The target was human deoxyribonuclease-1.

Target sequence: LKIAAFNIQTFGETKMSNATLVSYIVQILSRYDIALVQEVRDSHLTAVGKLLDNLNQDAPDTYHYVVSEPLGRNSYKERYLFVYRPDQVSAVDSYYYDDGCEPCGNDTFNREPAIVRFFSRFTEVREFAIVPLHAAPGDAVAEIDALYDVYLDVQEKWGLEDVMLMGDFNAGCSYVRPSQWSSIRLWTSPTFQWLIPDSADTTATPTHCAYDRIVVAGMLLRGAVVPDSALPFNFQAAYGLSDQLAQAISDHYPVEVMLK

Starting nanobody, numbered sequentially along the chain: QWQLVESGGGLVQAGGSLRLSCTASGFTIEIYRMGWYRQTAGNEREWVALISRGGSTDYADSVKGRFTISRDNAKNTVYLQMNSLKPEDTAVYYCTADSGLGAMTANEYWGQGTPVTVSS

Folding the sequences together gives this model.
């Protein structure tokens, strides 16, 4: 079972109107049984619909989807989008994380996780949750730390300890400095295994940063990870793309992992 | 290739009963929320009943106490038992499946419909 998180920079109608970019995005996403797409700016789901039409161009129901409402504190909003192969895996439940105190003004997340529970008979873990996050860059430390509380909430709500937390955490360079890692419970707790190291380059730009991460918890899920399978997919190198074309697709690479 | 096929519709006298069936092919219903909708000529589709993955049921007020939704995951089939039928129940009945993902938008599937006519 191949799973990825892909921040597709400014994914929307404009990007999806370019047939060359659509072709590469579809080729990248077609590698995966589950793909989380972030930075989806699509108020009427037109771009999402076009993506699914292209993913399913050879046969209907090759890919299914789950998509959140637009999320964000301000008028700039993004959706979390999951595309998945229904012959390999099923989306069986979902909810939005609630920070627990809207009247108090304690709104930790700019874009609260839209959590999805998946089932697959083709993995040793069988059932697990995916917690997505596209962290606000200026609040990355606080939002990454708060994923610890999201994990506890998933356990309380679903009785499920097998959880994958993934996405563009902005977890590197200037947004999370080395001295700040000790304050991030998701990092310091031995419950969690970080599969994408801070030495990785998850950007499709000259910047070398490990912004995009995959973090796993739960004995079955951690044991199901194929060794050495968690890495960025450098689609620029894989497809022989110019810098200009690679960055037109996205300024991030997908981060991927295999489950046995 | 994912299909829902309804059966069991027809003509029935007021006060009578019908049992609708909906069989899925190409997927298993075990992990899906299943439902029934109905549509009269010239009107929008109206929700009738839902049954969750775990078997919890919910009904439109107009059918509560008269209709019962059930599922048989082993037969890949969902049922609507319709009792005490009224002329107002005359409609085309559609079976649905969706992932039951609550506040999120996801794929959903519809059958072709089975007509039910309740004569006075």
């Amino acid at each position: 079972l191949k799973i990825a998180a892909f921040n597709i920079q400014t994914f929307g109608e404009t990007k999806m109107s370019n047939a060359t970019l659509v072709s590469y995005i579809v080729q990248i996403l077609s590698r995966y049984d589950i793909a989380l797409v972030q930075e989806v700016r699509d108020s009427h789901l037109t771009a999402v619909g076009k993506l699914l039409d292209n993913l399913n161009q050879d046969a209907p129901d090759t890919y299914h989807y789950v998509v959140s409402e637009p999320l964000g504190r301000n008028s700039y909003k993004e959706r979390y989008l999951f595309v998945y192969r229904p012959d390999q895996v099923s989306a069986v439940d979902s909810y939005y994380y609630d920070d627990g105190c809207e009247p108090c003004g304690n709104d930790t997340f700019n874009r609260e996780p839209a959590i999805v529970r998946f089932f697959s008979r083709f993995t040793e873990v069988r059932e697990f949750a995916i917690v997505p996050l596209h962290a606000a860059p200026g609040d990355a430390v606080a939002e990454i730390d708060a994923l610890y509380d999201v994990y506890l909430d998933v356990q309380e709500k679903w009785g499920l300890e097998d959880v994958m937390l993934m996405g563009d955490f902005n977890a590197g360079c200037s947004y999370v400095r080395p001295s700040q890692w000790s304050s991030i419970r998701l990092w310091t707790s031995p419950t969690f295994q970080w599969l994408i190291p801070d030495s990785a380059d998850t950007t499709a730009t000259p910047t070398h940063c490990a912004y995009d991460r995959i973090v796993v918890a739960g004995m079955l899920l951690r044991g199901a990870v194929v060794p050495d399978s968690a890495l960025p997919f450098n689609f620029q190198a894989a497809y022989g793309l110019s810098d200009q074309l690679a960055q037109a697709i996205s300024d991030h690479y997908p981060v991927e992992v295999m489950l046995k | 290739q994912w299909q829902l096929v309804e059966s069991g519709g027809g003509l029935v006298q007021a006060g009578g009963s019908l049992r609708l069936s909906c069989t899925a092919s190409g997927f298993t219903i075990e992990i899906y929320r299943m439902g029934w909708y109905r549509q009269t000529a010239g009107n929008e589709r109206e929700w009738v009943a839902l049954i969750s993955r775990g078997g919890s049921t919910d009904y439109a007020d107009s059918v509560k106490g008269r209709f019962t939704i059930s599922r048989d995951n082993a037969k890949n089939t969902v049922y609507l038992q319709m009792n005490s039928l009224k002329p107002e129940d005359t409609a085309v009945y559609y079976c649905t499946a969706d992932s039951g993902l609550g506040a999120m938008t996801a794929n959903e599937y519809w059958g072709q419909g089975t007509p039910v006519t309740v004569s006075s």

Every structure and outcome here was computed, and none was confirmed by experiment.

The predicted effect of I31V/G100Q was, in a word, better. The starting nanobody had no reliable placement on the target. In the mutant, Val31 in CDR1 lay against the target's Val92 and Phe119, a hydrophobic pair suited to a small aliphatic side chain, and Gln100 in CDR3 rested on the target's Asp93. Their contributions could not be separated, and this mutant became the parent sequence.

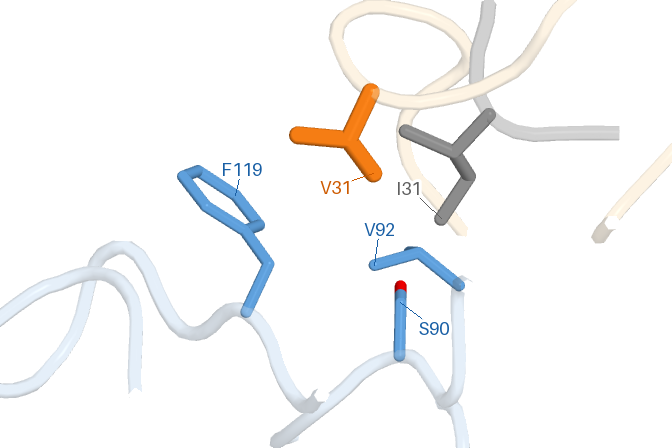
I31V beside target Ser90, Val92 and Phe119, with the old side chain in gray, the new one in orange and target residues in blue. Throughout, dashed lines are the polar contacts of just the one model drawn; the text counts only contacts that most of the models share.

With S99Q/T105I, the modelled complex seemed more loosely bound. Both CDR3 residues had made backbone hydrogen bonds to target strands, Ser99 with the target's Asp93 and Thr105 with its Val67. The mutant could not be placed with confidence. A bulkier side chain at either position may have disturbed that pairing, and the parent sequence was kept.

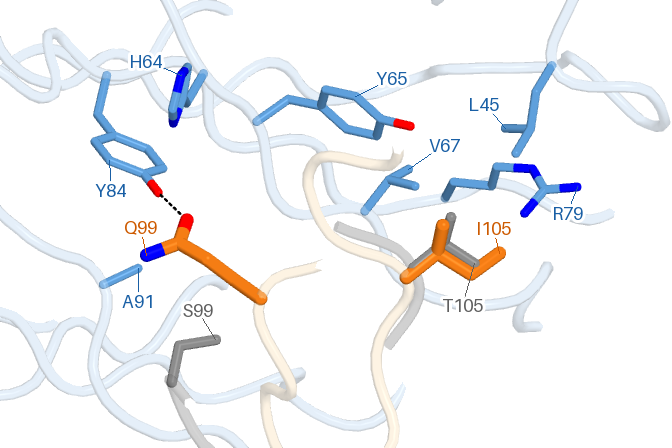
S99Q/T105I with target Leu45, His64, Tyr65, Val67, Arg79, Tyr84 and Ala91.

The next mutant modelled was T28E/E30R, and it appeared to impair binding. Neither CDR1 residue had been in steady contact with the target, yet the mutant had no dependable pose. The contacts did not explain why, and both mutations were dropped.

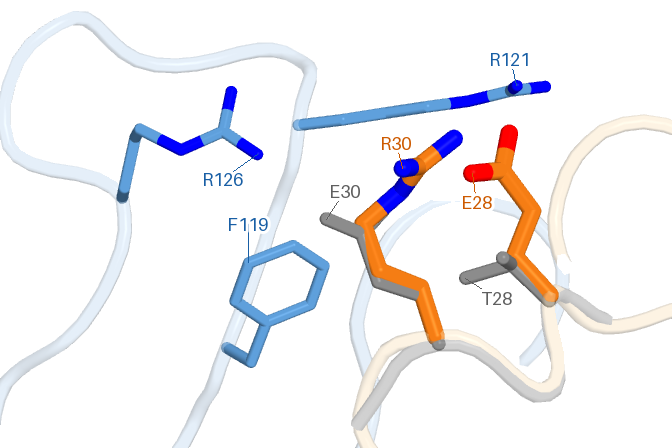
T28E/E30R laid onto the earlier design's pose, with target Phe119, Arg121 and Arg126.

T28V, applied to the parent sequence, yielded a tighter predicted binder. Where Thr28 had made no lasting contact, Val28 grazed the target's Arg121. Exchanging a hydroxyl for a methyl may have suited the nonpolar part of that arginine, though so light a contact was a thin explanation. Val28 was carried forward.

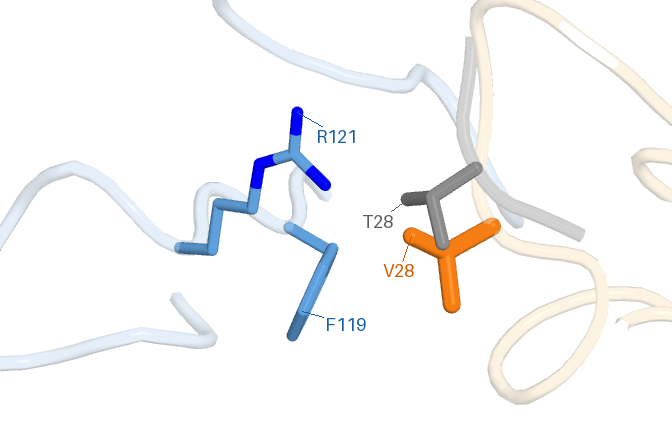
T28V with target Phe119 and Arg121.

In short, the prediction for S99M was far worse. Ser99 had sat against the target's Val92 and paired with the backbone of its Asp93, whereas the mutant found no convincing pose. The longer methionine may not have fitted with the surrounding binder residues as they then stood. The parent sequence kept serine.

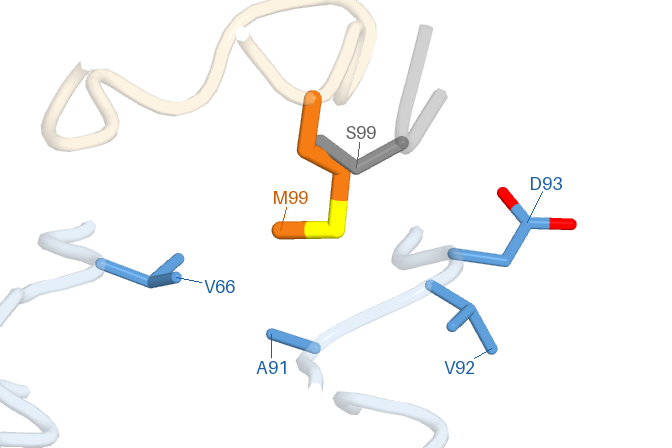
S99M with target Val66, Ala91, Val92 and Asp93.

With Y32S, the computed complex seemed much more loosely bound. Tyr32 in CDR1 had hydrogen-bonded to the target's Ser90 and leaned on both that residue and Val92, while Ser32 held no steady contact. The nanobody shifted. Its Leu101 and Ala103 gained hydrogen bonds to the target's Ser94, but its Val31 left the target's Phe119 and its Arg53 lost a salt bridge to the target's Glu127. Position 32 probably needed some bulk to hold the pose, and the mutation was discarded.

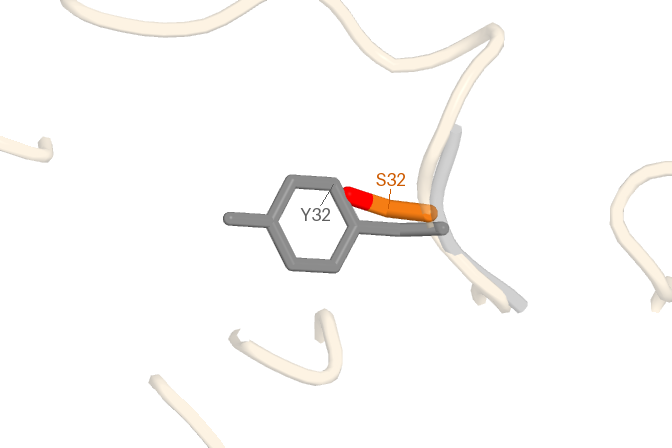
Y32S, with the old binder laid onto the new pose.

Q100G/A103G was modelled next and appeared to weaken binding. Gly100 lost the contact that glutamine had made with the target's Asp93. Gly103 kept a backbone hydrogen bond to the target's Tyr96 but no longer nestled against it. Elsewhere, the binder's Met104 lost contact with target Ser68, and its Tyr109 lost a hydrogen bond to target Tyr84. The glycines plausibly cost packing surface and made CDR3 floppier. Neither was kept.

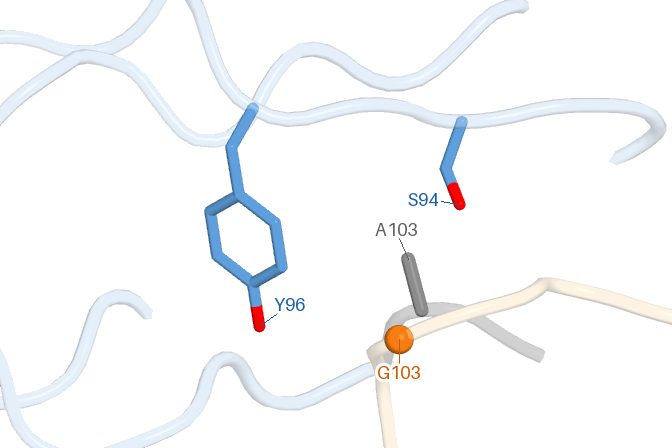
A103G with target Ser94 and Tyr96.

Introducing Y32L gave a nanobody predicted to bind more tightly. Leu32 only brushed the target's Ala91 and Val92. The hydrogen bond to target Ser90 was gone, as was the backbone bond between binder Ser99 and target Asp93, so the contacts did not account for the gain. Taken with Y32S, the result suggested that hydrophobic bulk mattered more here than a hydroxyl. Leu32 entered the parent sequence.

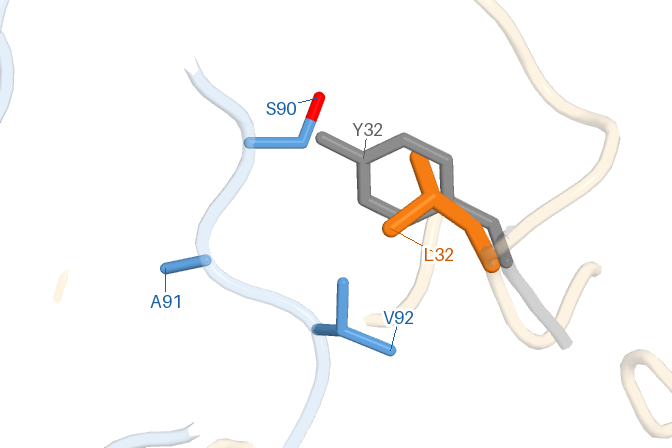
Y32L with target Ser90, Ala91 and Val92.

Summed up in a word, the prediction for G26Y/A106V was better. Tyr26 in CDR1 skimmed the target's Pro86 and Asp87, as glycine had, and also reached its Arg121. Val106 in CDR3 stayed on the target's Val66, offering more nonpolar surface than alanine. The binder's Tyr109 exchanged a hydrogen bond to target His64 for contact with target Asp61, while its Thr105 and Asn107 lost interactions with target Tyr65. Neither mutation could be credited alone, and both were retained.

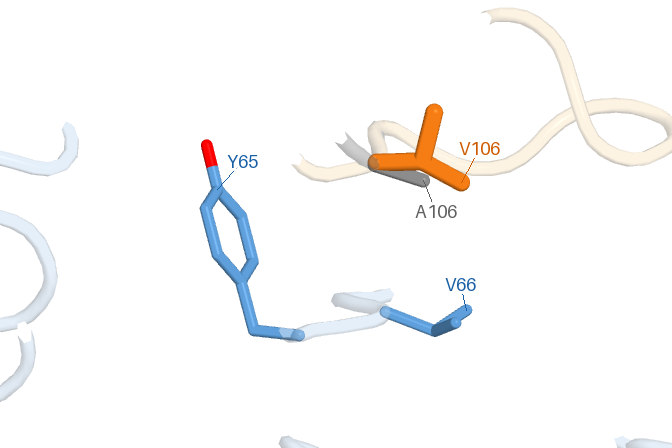
A106V with target Tyr65 and Val66.

With S99M/L101S, the modelled complex seemed more tightly bound. Ser99 had by now no steady contact, whereas Met99 spread over the target's Val66, Ala91, Val92, Asp93 and Ser94. Ser101 replaced leucine's packing with hydrogen bonds to the target's Asp93 and the backbone of its Ser94, a sensible match for polar groups. The binder's Gln100 and Asn107 also gained hydrogen bonds to the target backbone, at Val92 and Tyr65 respectively. Since S99M alone had fared badly, methionine's fit probably depended on Ser101, on intervening mutations such as Y32L, or on both. The pair joined the parent sequence.

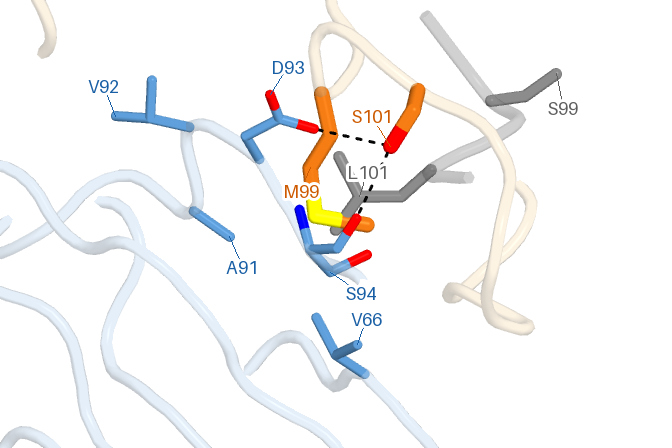
S99M/L101S, with the old binder laid onto the new pose beside target Val66, Ala91, Val92, Asp93 and Ser94.

When M104F was modelled, it appeared to impair binding severely. Met104 in CDR3 had lain among the target's Val66, Ser68, Ser94, Tyr95, Tyr96 and Ala114. Phe104 touched all of these and Val67 too, so lost contacts were not the explanation. A rigid ring may have fitted poorly where a flexible chain could adapt. Met104 stayed.

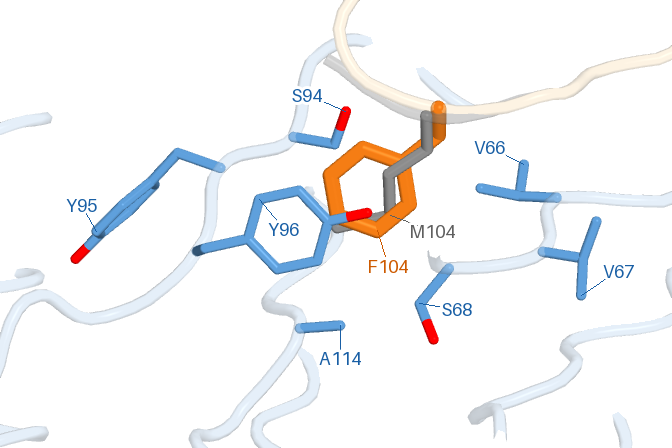
M104F with target Val66, Val67, Ser68, Ser94, Tyr95, Tyr96 and Ala114.

L32Y/M99T, applied to the parent sequence, yielded a far looser predicted binder. Leu32 and Met99 had both touched the target's Ala91 and Val92, and the mutant had no trustworthy placement. Threonine was probably too short to stand in for methionine, and tyrosine had already done less well than leucine, but their shares of the loss were unknown. Both mutations were rejected.

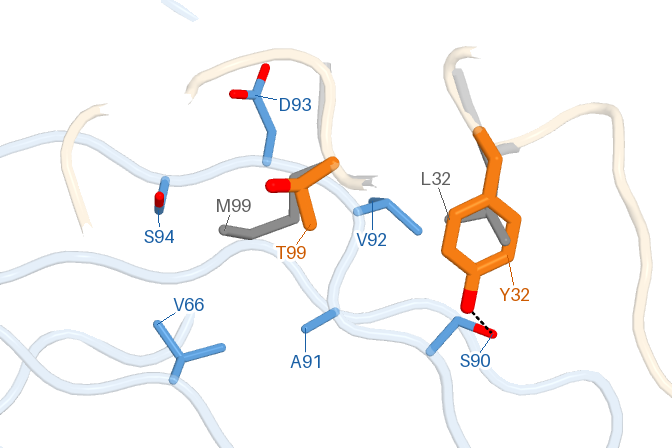
L32Y/M99T with target Val66 and Ser90 through Ser94.

Put briefly, V28I/N107I was predicted to be far worse. Ile28 kept valine's contact with the target's Phe119 and added its Arg121. Asn107 in CDR3, however, had lain against the target's His64 and Tyr65 and hydrogen-bonded to the Tyr65 backbone through both its own backbone and its side chain. Ile107, which has no side-chain amide, kept none of this, and the binder's Thr105 also came away from target Val67. A new contact between binder Tyr109 and target Pro86 did not compensate. N107I seemed the likelier cause, though it was not tested alone, and the parent sequence stood.

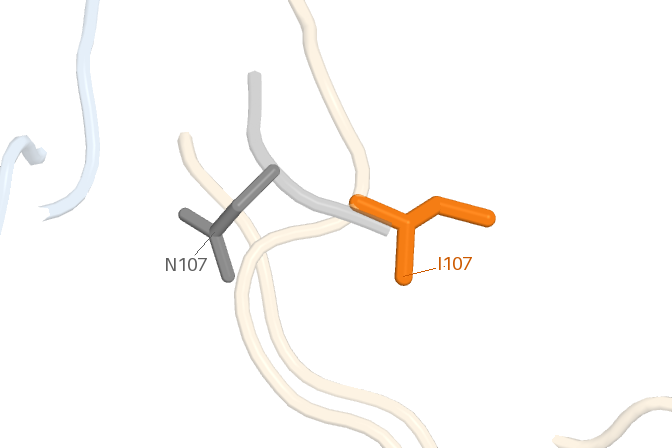
N107I, with the old binder laid onto the new pose.

With F27Q/Q100R, the predicted complex seemed far more loosely bound. Phe27 in CDR1 had lightly touched the target's Pro86, Ser90 and Arg121, while Gln100 had paired with the backbone of target Val92 and rested on target Asp93. The mutant could not be positioned reliably. Losing the aromatic ring may have unsettled CDR1, or Arg100 may have been repelled by the target's nearby Arg117. Neither mutation was adopted.

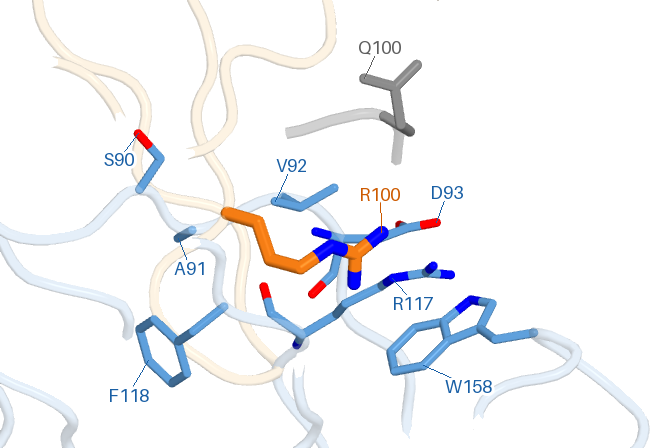
Q100R laid onto the earlier design's pose, with target Ser90 through Asp93, Arg117, Phe118 and Trp158.

The best design carried G26Y/T28V/I31V/Y32L/S99M/G100Q/L101S/A106V. It was predicted to bind far better than the starting nanobody, through a confidently modelled interface.

Final sequence: QWQLVESGGGLVQAGGSLRLSCTASYFVIEVLRMGWYRQTAGNEREWVALISRGGSTDYADSVKGRFTISRDNAKNTVYLQMNSLKPEDTAVYYCTADMQSGAMTVNEYWGQGTPVTVSS

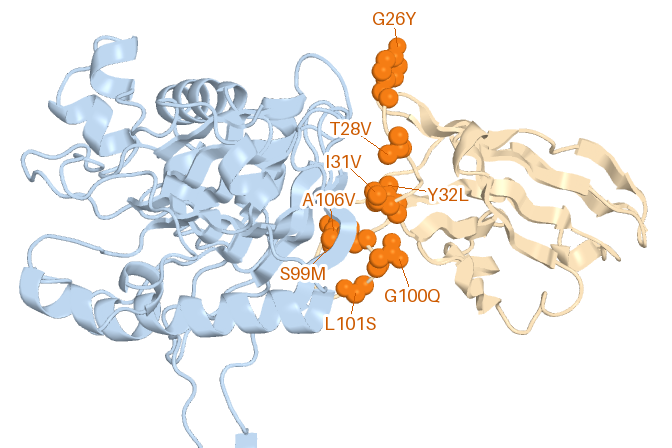
The whole final complex, with the target in pale blue, the binder in pale orange and side chains that differ from the start as orange spheres.

The predictions favored a binder whose CDR3 combined hydrophobic packing with backbone hydrogen bonds along two target strands, His64 to Val67 and Ser90 to Tyr96. Flexible methionines at binder positions 99 and 104 touched both strands, and Val106 joined them on the target's Val66. The binder's polar Gln100, Ser101, Thr105 and Asn107 supplied the hydrogen bonds. In CDR1, aliphatic side chains were favored, with valines at 28 and 31 against the target's Phe119 and leucine at 32. The binder's unchanged Trp2 lay on target Asp61, His64 and Pro86, and its Arg53 formed a salt bridge with target Glu127 despite sitting near target Arg117.

The clearest things to avoid in the binder were serine at 32, phenylalanine at 104 and methionine at 99 without suitable neighbors. On the weaker evidence of double mutants, the predictions also disfavored glycines at 100 and 103, isoleucine at 105 or 107, and new charges at 28, 30 or 100.